Engineer: The target is a DUF3805 domain-containing protein from Vibrio, possibly one domain of it: MSQYVHDGWSISLKNEWHSDNDENLVSFYDPQGHGVLQVSSYTKNTLVTESDLKELAREHIEAGARFKSYEQSGSQVITLAFGFDGIFWQYWYISIGSSALVVTYNCAEEDRNIEIESVKSMVSTIKAT
The binder is a nanobody, and this is the starting design: QVQLVESGGGLVQAGGSLRLSCAASGSISSIFAMGWYRQAPGKQRELVAVIFYTGMTLYADSVEGRSTISSDNAKNTVYLQLSSLKPEDTAVYYCNARLLSLRRESGFQDYWGQGTQVTVSS

The two are predicted to dock like this:
């Protein structure tokens, strides 16, 4: 595992995973893998609340997507998954102070179970810096 | 692909108002968010306002209470209404759209407009 540090947050990556920073969107991927993990943030002046995160997730929840809500490293997390046009998506909305982190993994739907546990392991290490 | 065209910028006196528009065209997939960023001379580009596909909005502190972002989904257009303008609001305003990629391995795709100048005189 190696640590990637960005402005306001960090993640521990498995050794096979590379990073590509495009200003407002950071992408992580295994060159021999199946999908891409991305992290971005939206910063407001007030603290991001669980209610803010639920609002971001609202339409998927109302459409019947199963979601989980929990804390990690002092941050509130809401996660959900869905399929769209042959693409599997997993979302995590994470509060870090006044920033809402939008964390996504996507891959071909048929590949949804191949690397998701490695991705979840890396996402579980996301914390404030 | 996707093109974003901003309009509505210009010169305005302090205390005035402007409405910026951003029209998206091309091969538009599912939109995750559309928003406005700005960059003043010598400064980094900063978020002004964003509207998510759920209708949720977020505003930077510097424009909270003085701005409203809205969308017209039938026209793939987002608007930013700025009021009570101050000289420090002078900047190039850029539209951003974040779309879910139609390519299985590509994730989100960000598109940017070329920007529209807003100048607020004292």
């Amino acid at each position: 595992m190696s640590q990637y540090v960005h402005d306001g947050w960090s993640i521990s990556l498995k050794n096979e995973w590379h990073s590509d920073n495009d200003e407002n969107l950071v992408s992580f991927y295994d060159p021999q893998g199946h999908g891409v993990l991305q992290v971005s943030s939206y910063t407001k002046n007030t603290l991001v609340t669980e209610s803010d995160l639920k609002e971001l997730a609202r339409e998927h929840i109302e459409a019947g997507a199963r979601f989980k809500s929990y804390e990690q490293s002092g941050s509130q997390v809401i996660t959900l998954a869905f399929g769209f046009d042959g693409i599997f998506w997993q979302y995590w909305y994470i509060s870090i102070g006044s920033s809402a982190l939008v964390v996504t993994y996507n891959c071909a739907e048929e590949d949804r179970n191949i690397e998701i546990e490695s991705v979840k392991s890396m996402v579980s290490t996301i914390k404030a810096t | 692909q996707v093109q974003l065209v901003e309009s509505g910028g210009g010169l305005v006196q302090a205390g005035g108002s402007l409405r910026l528009s951003c029209a998206a065209s091309g091969s538009i997939s599912s939109i995750f968010a559309m928003g406005w960023y700005r960059q003043a001379p010598g400064k980094q580009r900063e978020l002004v306002a964003v509207i998510f596909y759920t209708g949720m909005t977020l505003y930077a502190d510097s424009v909270e209470g003085r701005s409203t972002i809205s969308s017209d989904n039938a026209k793939n257009t987002v608007y930013l209404q700025l009021s009570s303008l101050k000289p420090e609001d002078t900047a190039v305003y850029y539209c951003n759209a974040r779309l879910l990629s139609l390519r299985r391995e590509s994730g989100f795709q960000d598109y940017w407009g070329q920007g529209t100048q807003v100048t607020v005189s004292s």

Analyst: Numbering runs sequentially along each chain. The effect of every sequence change here is inferred from a structure prediction model's view of the interface, so structures and outcomes alike are computed, not measured.

Engineer: What does the site look like?

Analyst: It pairs a strand surface, including Y42, W89, V102 and T104, with a helix carrying D52, E55, L56, R58 and E59. So there is greasy, aromatic ground beside a fairly acidic helix. In the starting model, the binder's CDR2 covers Y42 and the helix, CDR3 crosses the strands, and F32 in CDR1 rests against V102.

Engineer: The first round combines F52N, Y53F and R98I. In CDR2, F52 touches Y42 and L56, and Y53 touches E59; in CDR3, R98 hydrogen-bonds to S40 and Y42. Would these mutations be a gain or a loss for binding to the target?

Analyst: A loss, and a large one by prediction. The model finds no pose it trusts, so the new contacts can't be read. F52N puts a polar side chain where a greasy ring met L56, which may contribute, but three mutations together can't be separated. The starting design stays.

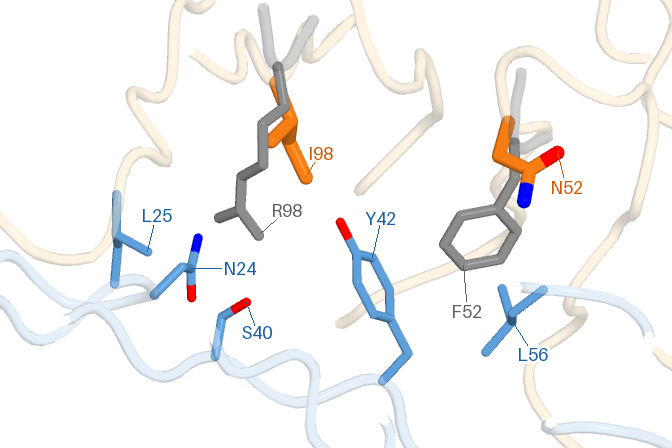
Close-up of F52N and R98I laid onto the earlier design's pose, with old side chains gray, new ones orange, and target residues N24, L25, S40, Y42 and L56 blue. In every panel, a dashed line is a polar contact in that particular model; the description keeps to bonds found in a majority of the models.

Engineer: Next, Y53R with L100K. Y53 still touches E59, and L100 in CDR3 sits against F82 and W89. Evaluate how the pair affects this binder compared with the best design so far.

Analyst: It probably underperforms the reference, by a wide margin. K100 gains a salt bridge with E59 and keeps W89, but F82 is lost. R53 only grazes E59, and D61 lets go of N45. Perhaps a charged lysine fits poorly in a spot lined with aromatic rings. The pair is not kept.

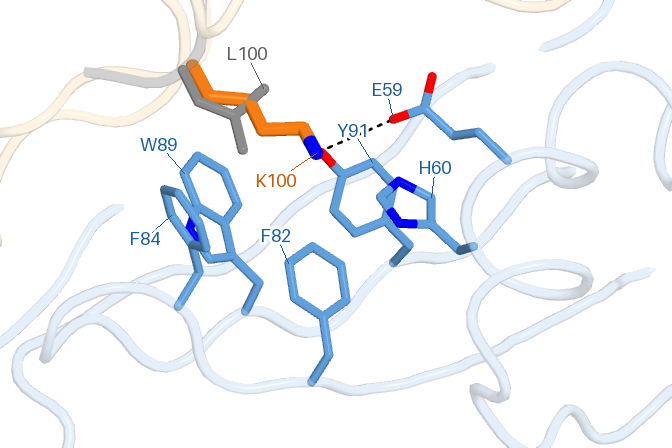
Close-up of L100K with target residues E59, H60, F82, F84, W89 and Y91.

Engineer: R98I returns, now with R104S. R98 bonds to S40 and Y42. R104, also in CDR3, pairs with E110, touches A108, and has a backbone hydrogen bond to N106. Classify the effect on binding to the target as increased, decreased, or unchanged.

Analyst: Unchanged, as far as the model can tell. I98 finds no lasting partner and S104 only skims L25 and Q38, yet the binder also adopts a different pose. That makes a contact-by-contact explanation unsafe. The starting design remains the best so far.

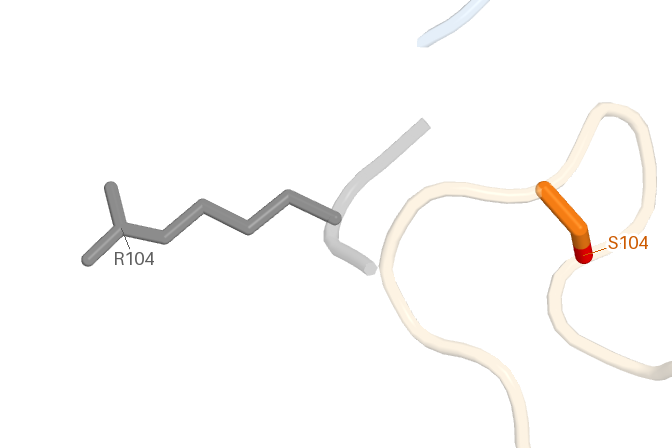
Close-up of R104S, with the old binder laid onto the new pose and no target residue close enough to be drawn.

Engineer: This round is T54A plus G107R. T54 in CDR2 and G107 in CDR3 each reach the target through their backbones, to R58 and N106 respectively. Answer with up, down, or flat: how does this variant affect binding?

Analyst: Down, and far down, by prediction. No reliable pose emerges. Replacing glycine with a long, charged arginine could cause crowding, though the pair doesn't show which mutation matters. Neither is carried forward.

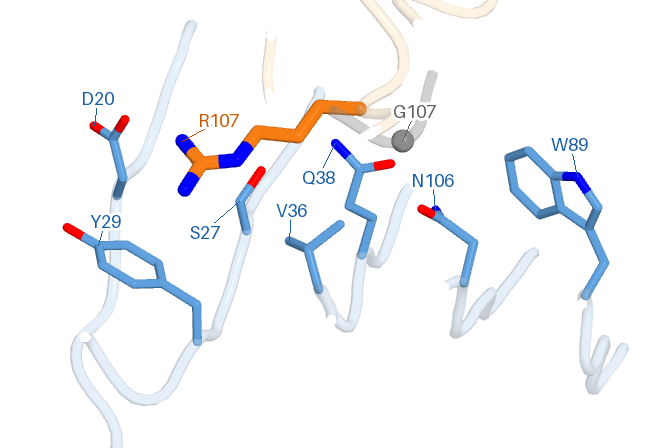
Close-up of G107R with target residues D20, S27, Y29, V36, Q38, W89 and N106.

Engineer: Three neighbors in CDR2 change together: F52Y, Y53W and T54R. They start with contacts to Y42 and L56, to E59, and to R58 through the backbone. I was wondering whether you might tell me if this makes the design a weaker binder of the target.

Analyst: Yes, a much weaker binder is expected. Again the model commits to no pose. R54 would bring positive charge near the target's R58, a possible problem, but the round doesn't isolate it. The starting design stands.

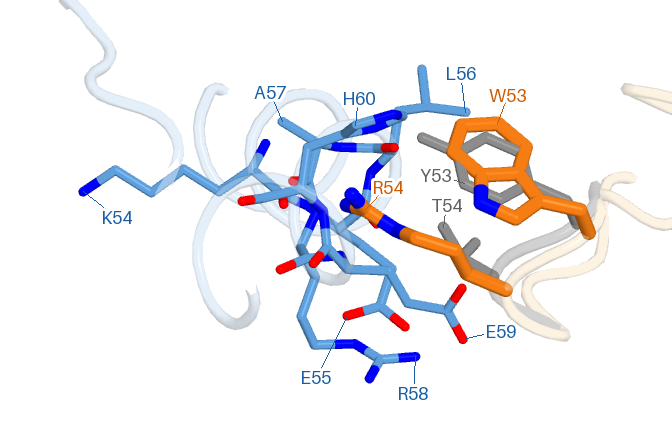
Close-up of Y53W and T54R laid onto the earlier design's pose, with target residues K54, E55, L56, A57, R58, E59 and H60.

Engineer: Now a single mutation, F52G, at the residue resting on Y42 and L56. Would it help or hurt the interaction with the target?

Analyst: Hurt, badly, according to the prediction. No dependable pose survives. With nothing else changed, this loss does belong to position 52: glycine has no side chain to replace the ring's greasy contact. F52 stays.

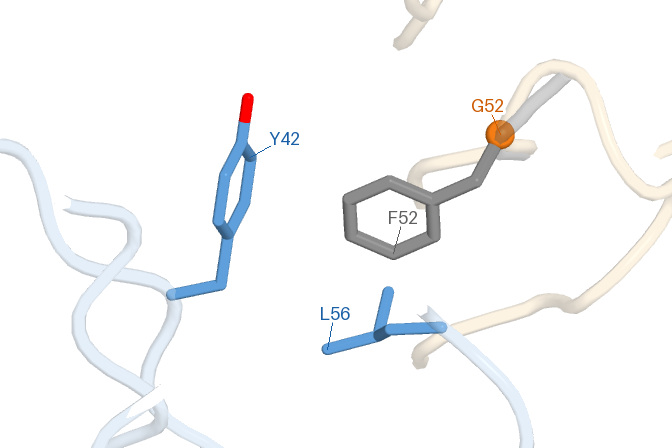
Close-up of F52G laid onto the earlier design's pose, with target residues Y42 and L56.

Engineer: Another single one, M56F. M56 in CDR2 lies along the helix against D52, E55 and L56. A gain or a loss?

Analyst: A gain, the model predicts. F56 meets the same three residues, so the contact list doesn't explain the improvement; a broad aromatic ring may simply cover L56 better. M56F is carried forward.

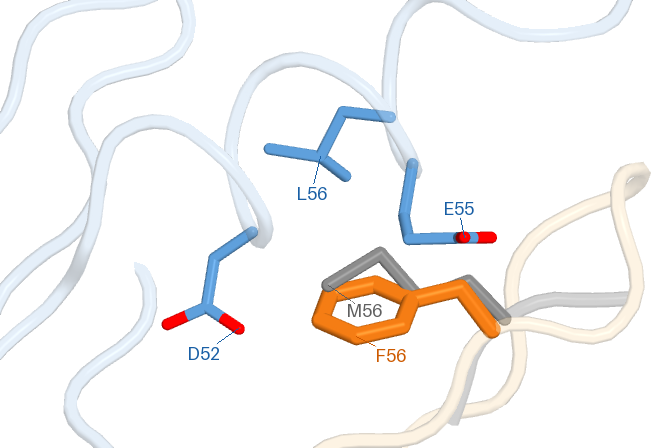
Close-up of M56F with target residues D52, E55 and L56.

Engineer: On top of that, T54N and D110N. T54 has its backbone bond to R58, while D110, late in CDR3, only brushes L25. How does the pair compare with the best design so far?

Analyst: It probably outperforms the reference. N54 keeps the backbone bond, adds a side-chain bond to the backbone of E55, and touches R58 and E59. N110 bonds to D22 and N24, and N96 also picks up N24, while G107 loses its bond to N106. Removing D110's negative charge near D22 plausibly helps, but the credit is shared. Both mutations are kept.

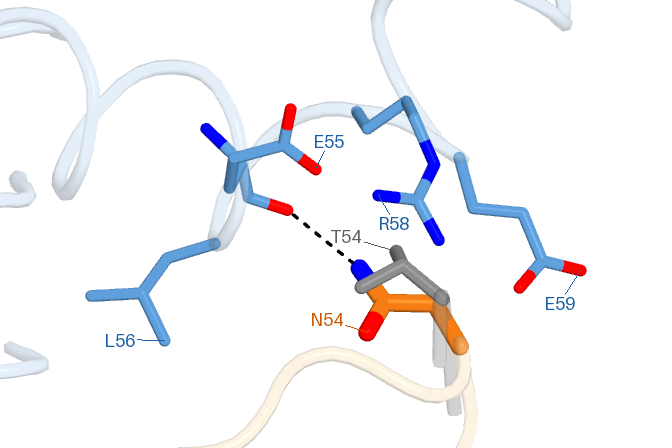
Close-up of T54N with target residues E55, L56, R58 and E59.

Engineer: Then L58I with R98L. L58, in CDR2, touches K44. R98 now touches L25 and bonds to Q38 and S40. Increased, decreased, or unchanged?

Analyst: Increased, by prediction. I58 reaches Y42 as well as K44. L98 keeps L25 but gives up the hydrogen bonds, and R45 loses its salt bridge with E23. Extra greasy contact at Y42 may outweigh those losses, though the two mutations aren't separated. Both join the best design so far.

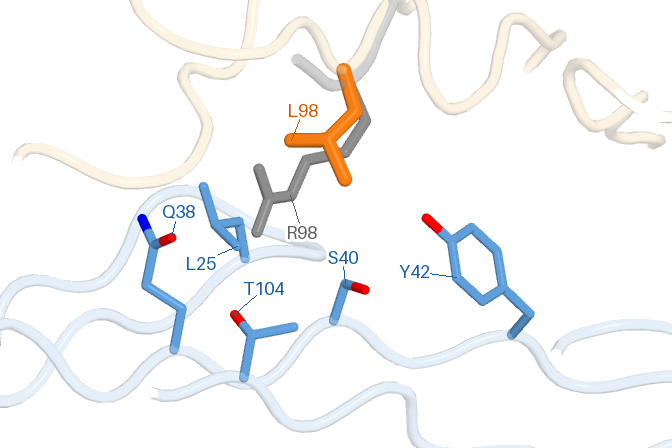
Close-up of R98L with target residues L25, Q38, S40, Y42 and T104.

Engineer: F52Y comes back with E105S and S106A. F52 covers Y42 and L56; in CDR3, E105 touches A108 and S106 makes only faint contacts. Up, down, or flat?

Analyst: Down, steeply, in the model's estimate. The pose changes: Y52 leaves Y42 and L56 for E59, E62 and A63, bonding to E62. The added hydroxyl may favor that polar, acidic neighborhood, but the cause can't be pinned on one of three mutations. None is kept.

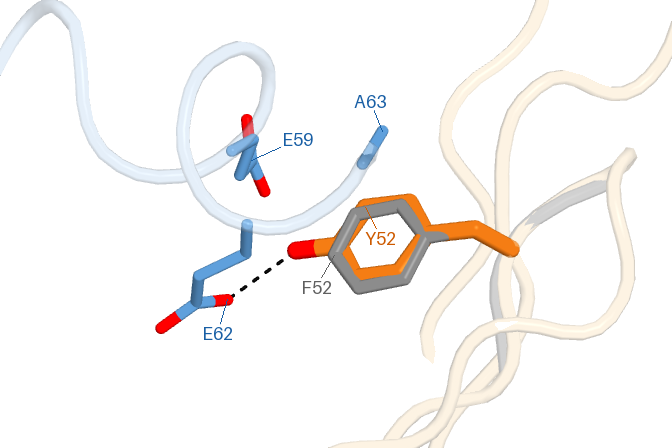
Close-up of F52Y, with the old binder laid onto the new pose and target residues E59, E62 and A63.

Engineer: A CDR3 trio: R104N, S106D and F108A. R104 now pairs with D85 and touches I87, S106 has only faint contacts, and F108 covers W89 and T104 while its backbone bonds to Q38. Is the result a weaker binder?

Analyst: Yes, weaker, by prediction. N104 loses the salt bridge and A108 no longer covers W89 or T104, though it touches L25 and keeps the backbone bond. L102 moves onto F82, F84 and W89 without rescuing the design. Lost charge pairing and lost bulk are both plausible reasons. The previous best stays.

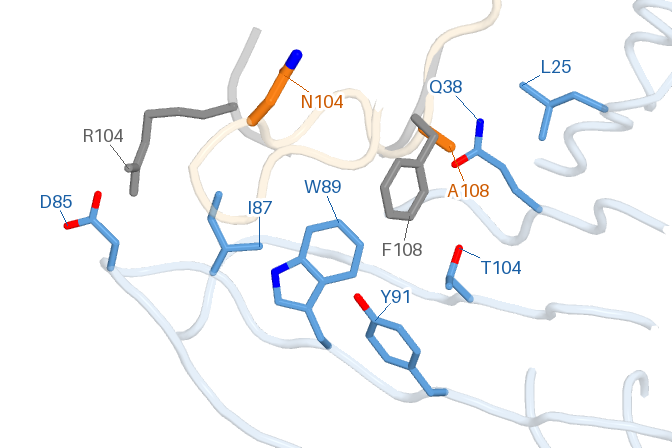
Close-up of R104N and F108A with target residues L25, Q38, D85, I87, W89, Y91 and T104.

Engineer: R104P alone, then, replacing the arginine that pairs with D85 and touches I87. Help or hurt?

Analyst: Neither, really, in the prediction. P104 gives up the charge pairing but keeps I87, adds A108, and gains backbone bonds to N106 and C107. The new contacts may offset the lost ones. With no improvement, R104 remains.

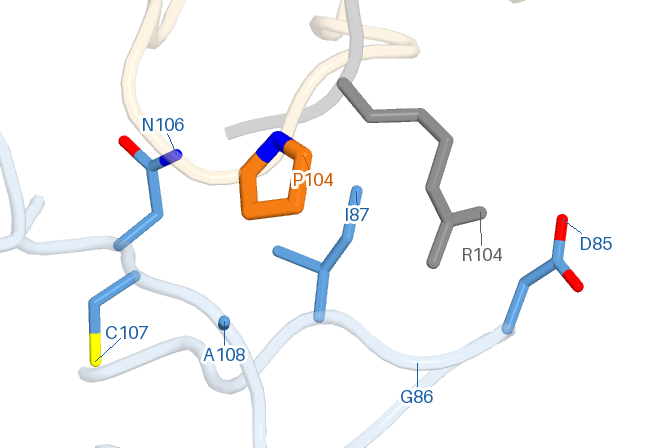
Close-up of R104P with target residues D85, G86, I87, N106, C107 and A108.

Engineer: In CDR1, F32E. F32 rests on V102. Would it be a gain or a loss?

Analyst: Neither one, the model suggests. E32 has no steady partner, and Y53 also drops E59. The contacts look poorer, yet the ranking hardly moves, and they don't explain why. F32 is retained.

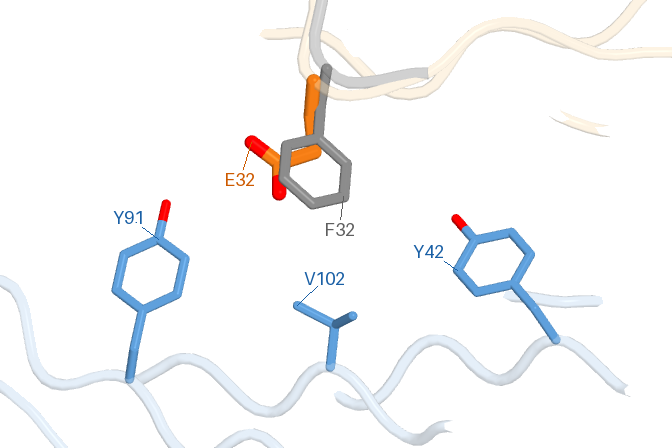
Close-up of F32E with target residues Y42, Y91 and V102.

Engineer: Back to CDR2 with V50F, F52Y and F56H. V50 touches Y42, F52 touches Y42 and L56, and F56 touches D52, E55 and L56. Evaluate the trio against the best design so far.

Analyst: It probably underperforms the reference, and heavily. The pose differs: F50 has no steady contact, while Y52 and H56 both bond to E62. Greasy contacts have given way to polar ones, a likely but unisolated cause. All three are dropped.

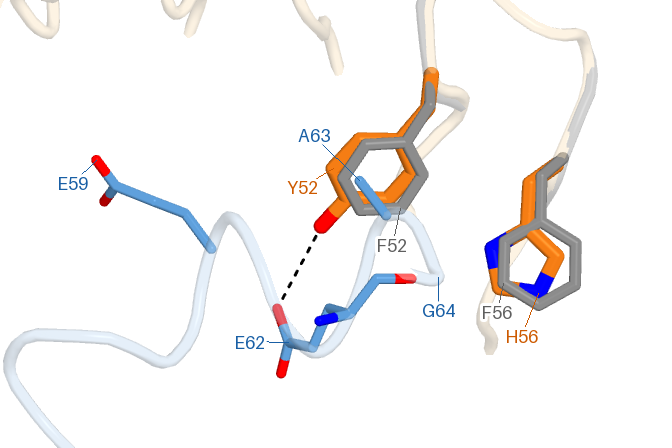
Close-up of F52Y and F56H, with the old binder laid onto the new pose and target residues E59, E62, A63 and G64.

Engineer: One more at that phenylalanine: F52L alone, with Y42 and L56 as the old contacts. Increased, decreased, or unchanged?

Analyst: Decreased, by prediction, though less drastically than with glycine. L52 only grazes L56. Y53 and E64 gain bonds, but L47 loses Y42, N54 loses R58, and Y59 loses N45. Leucine is greasy but lacks the ring, which may be why it falls short. F52 stays.

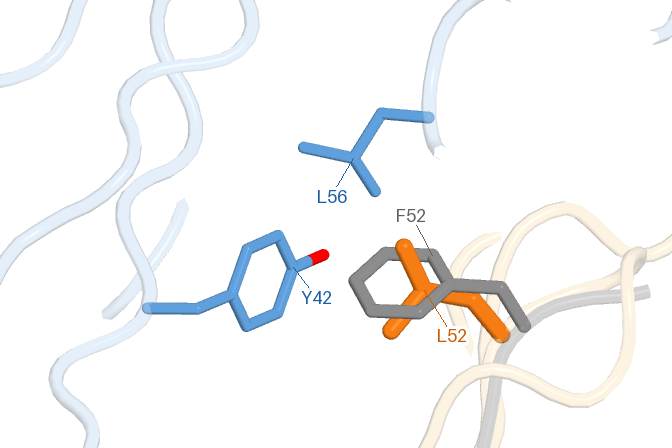
Close-up of F52L with target residues Y42 and L56.

Engineer: Now A33N, E105G and F108I. A33 in CDR1 barely meets Y42, E105 touches A108, and F108 covers W89 and T104 with a backbone bond to Q38. Up, down, or flat?

Analyst: Up, the model predicts. N33 bonds to Y42. I108 keeps its old contacts and adds L25, while G105 makes only slight ones. F32 reaches Y91, F52 reaches V102, and R45 regains E23; Y53, Y59 and L98 each lose a contact. Asparagine's polar side chain suits Y42's hydroxyl, but the gain belongs to the trio. All three are carried forward.

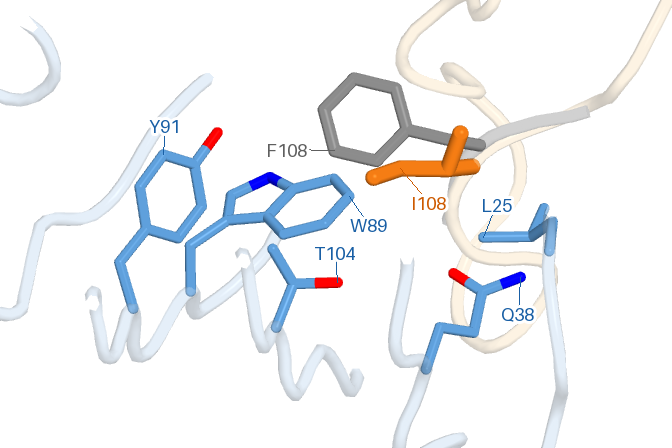
Close-up of F108I with target residues L25, Q38, W89, Y91 and T104.

Engineer: L98G with G107D. L98 lightly touches N24, L25, S40 and Y42, and G107 has its backbone bond to N106. Does this make a weaker binder?

Analyst: Yes, far weaker, by prediction. The pose shifts, and neither new residue holds a steady contact. N33, Y59 and L100 gain contacts, but F32 loses Y91 and Y37 loses N24. G98 removes a greasy side chain and D107 adds charge; either could contribute. Neither is kept.

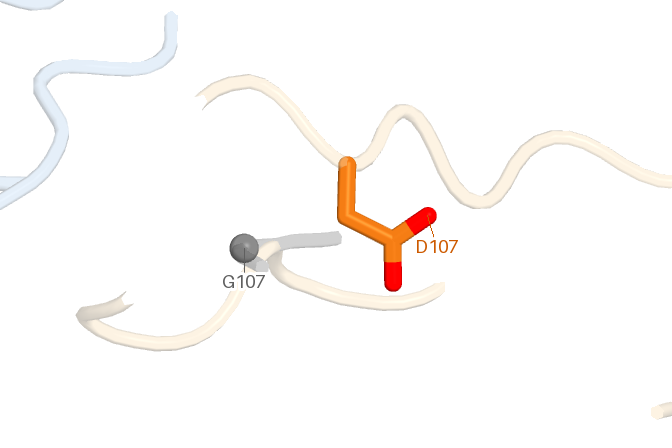
Close-up of G107D, with the old binder laid onto the new pose and no target residue close enough to be drawn.

Engineer: So which design is the overall best?

Analyst: The one from the A33N, E105G and F108I round, which also carries M56F, T54N, D110N, L58I and R98L. It is predicted to be far better than the start, with a confident modelled interface: QVQLVESGGGLVQAGGSLRLSCAASGSISSIFNMGWYRQAPGKQRELVAVIFYNGFTIYADSVEGRSTISSDNAKNTVYLQLSSLKPEDTAVYYCNALLLSLRRGSGIQNYWGQGTQVTVSS

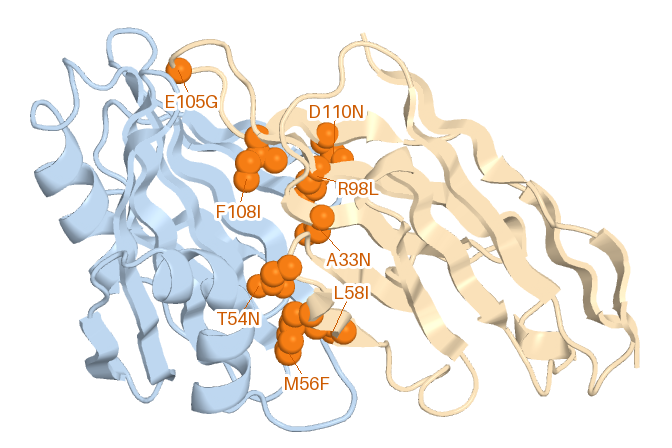
The whole final complex, with the target pale blue, the binder pale orange, and side chains that differ from the start as orange spheres.

Engineer: What does this target want from a binder?

Analyst: The predictions most clearly favor phenylalanine at 52, against Y42 and L56. Glycine and leucine both lose there on their own, and tyrosine and asparagine appear only in losing combinations. Phenylalanine at 56 is the other isolated result, a gain along the helix.

The rest carries more doubt. Asparagine at 54, 110 and 33 arrives in winning combinations and supplies polar contacts to the helix, to D22 and N24, and to Y42. Isoleucine at 58 and 108 and leucine at 98 also come with gains, suggesting medium-sized greasy side chains suit those spots. At 107, glycine looks safest, since arginine and aspartate both appear in large losses. Lysine at 100 is doubtful beside the aromatic residues.

Positions 104 and 32 look more forgiving: R104P and F32E each leave the ranking about level. The broad advice is to keep greasy bulk over Y42, L56 and W89, place polar side chains at the edges, and be wary of polar swaps at 52 or bulk and charge at 107. Whether any of these designs really binds remains unknown.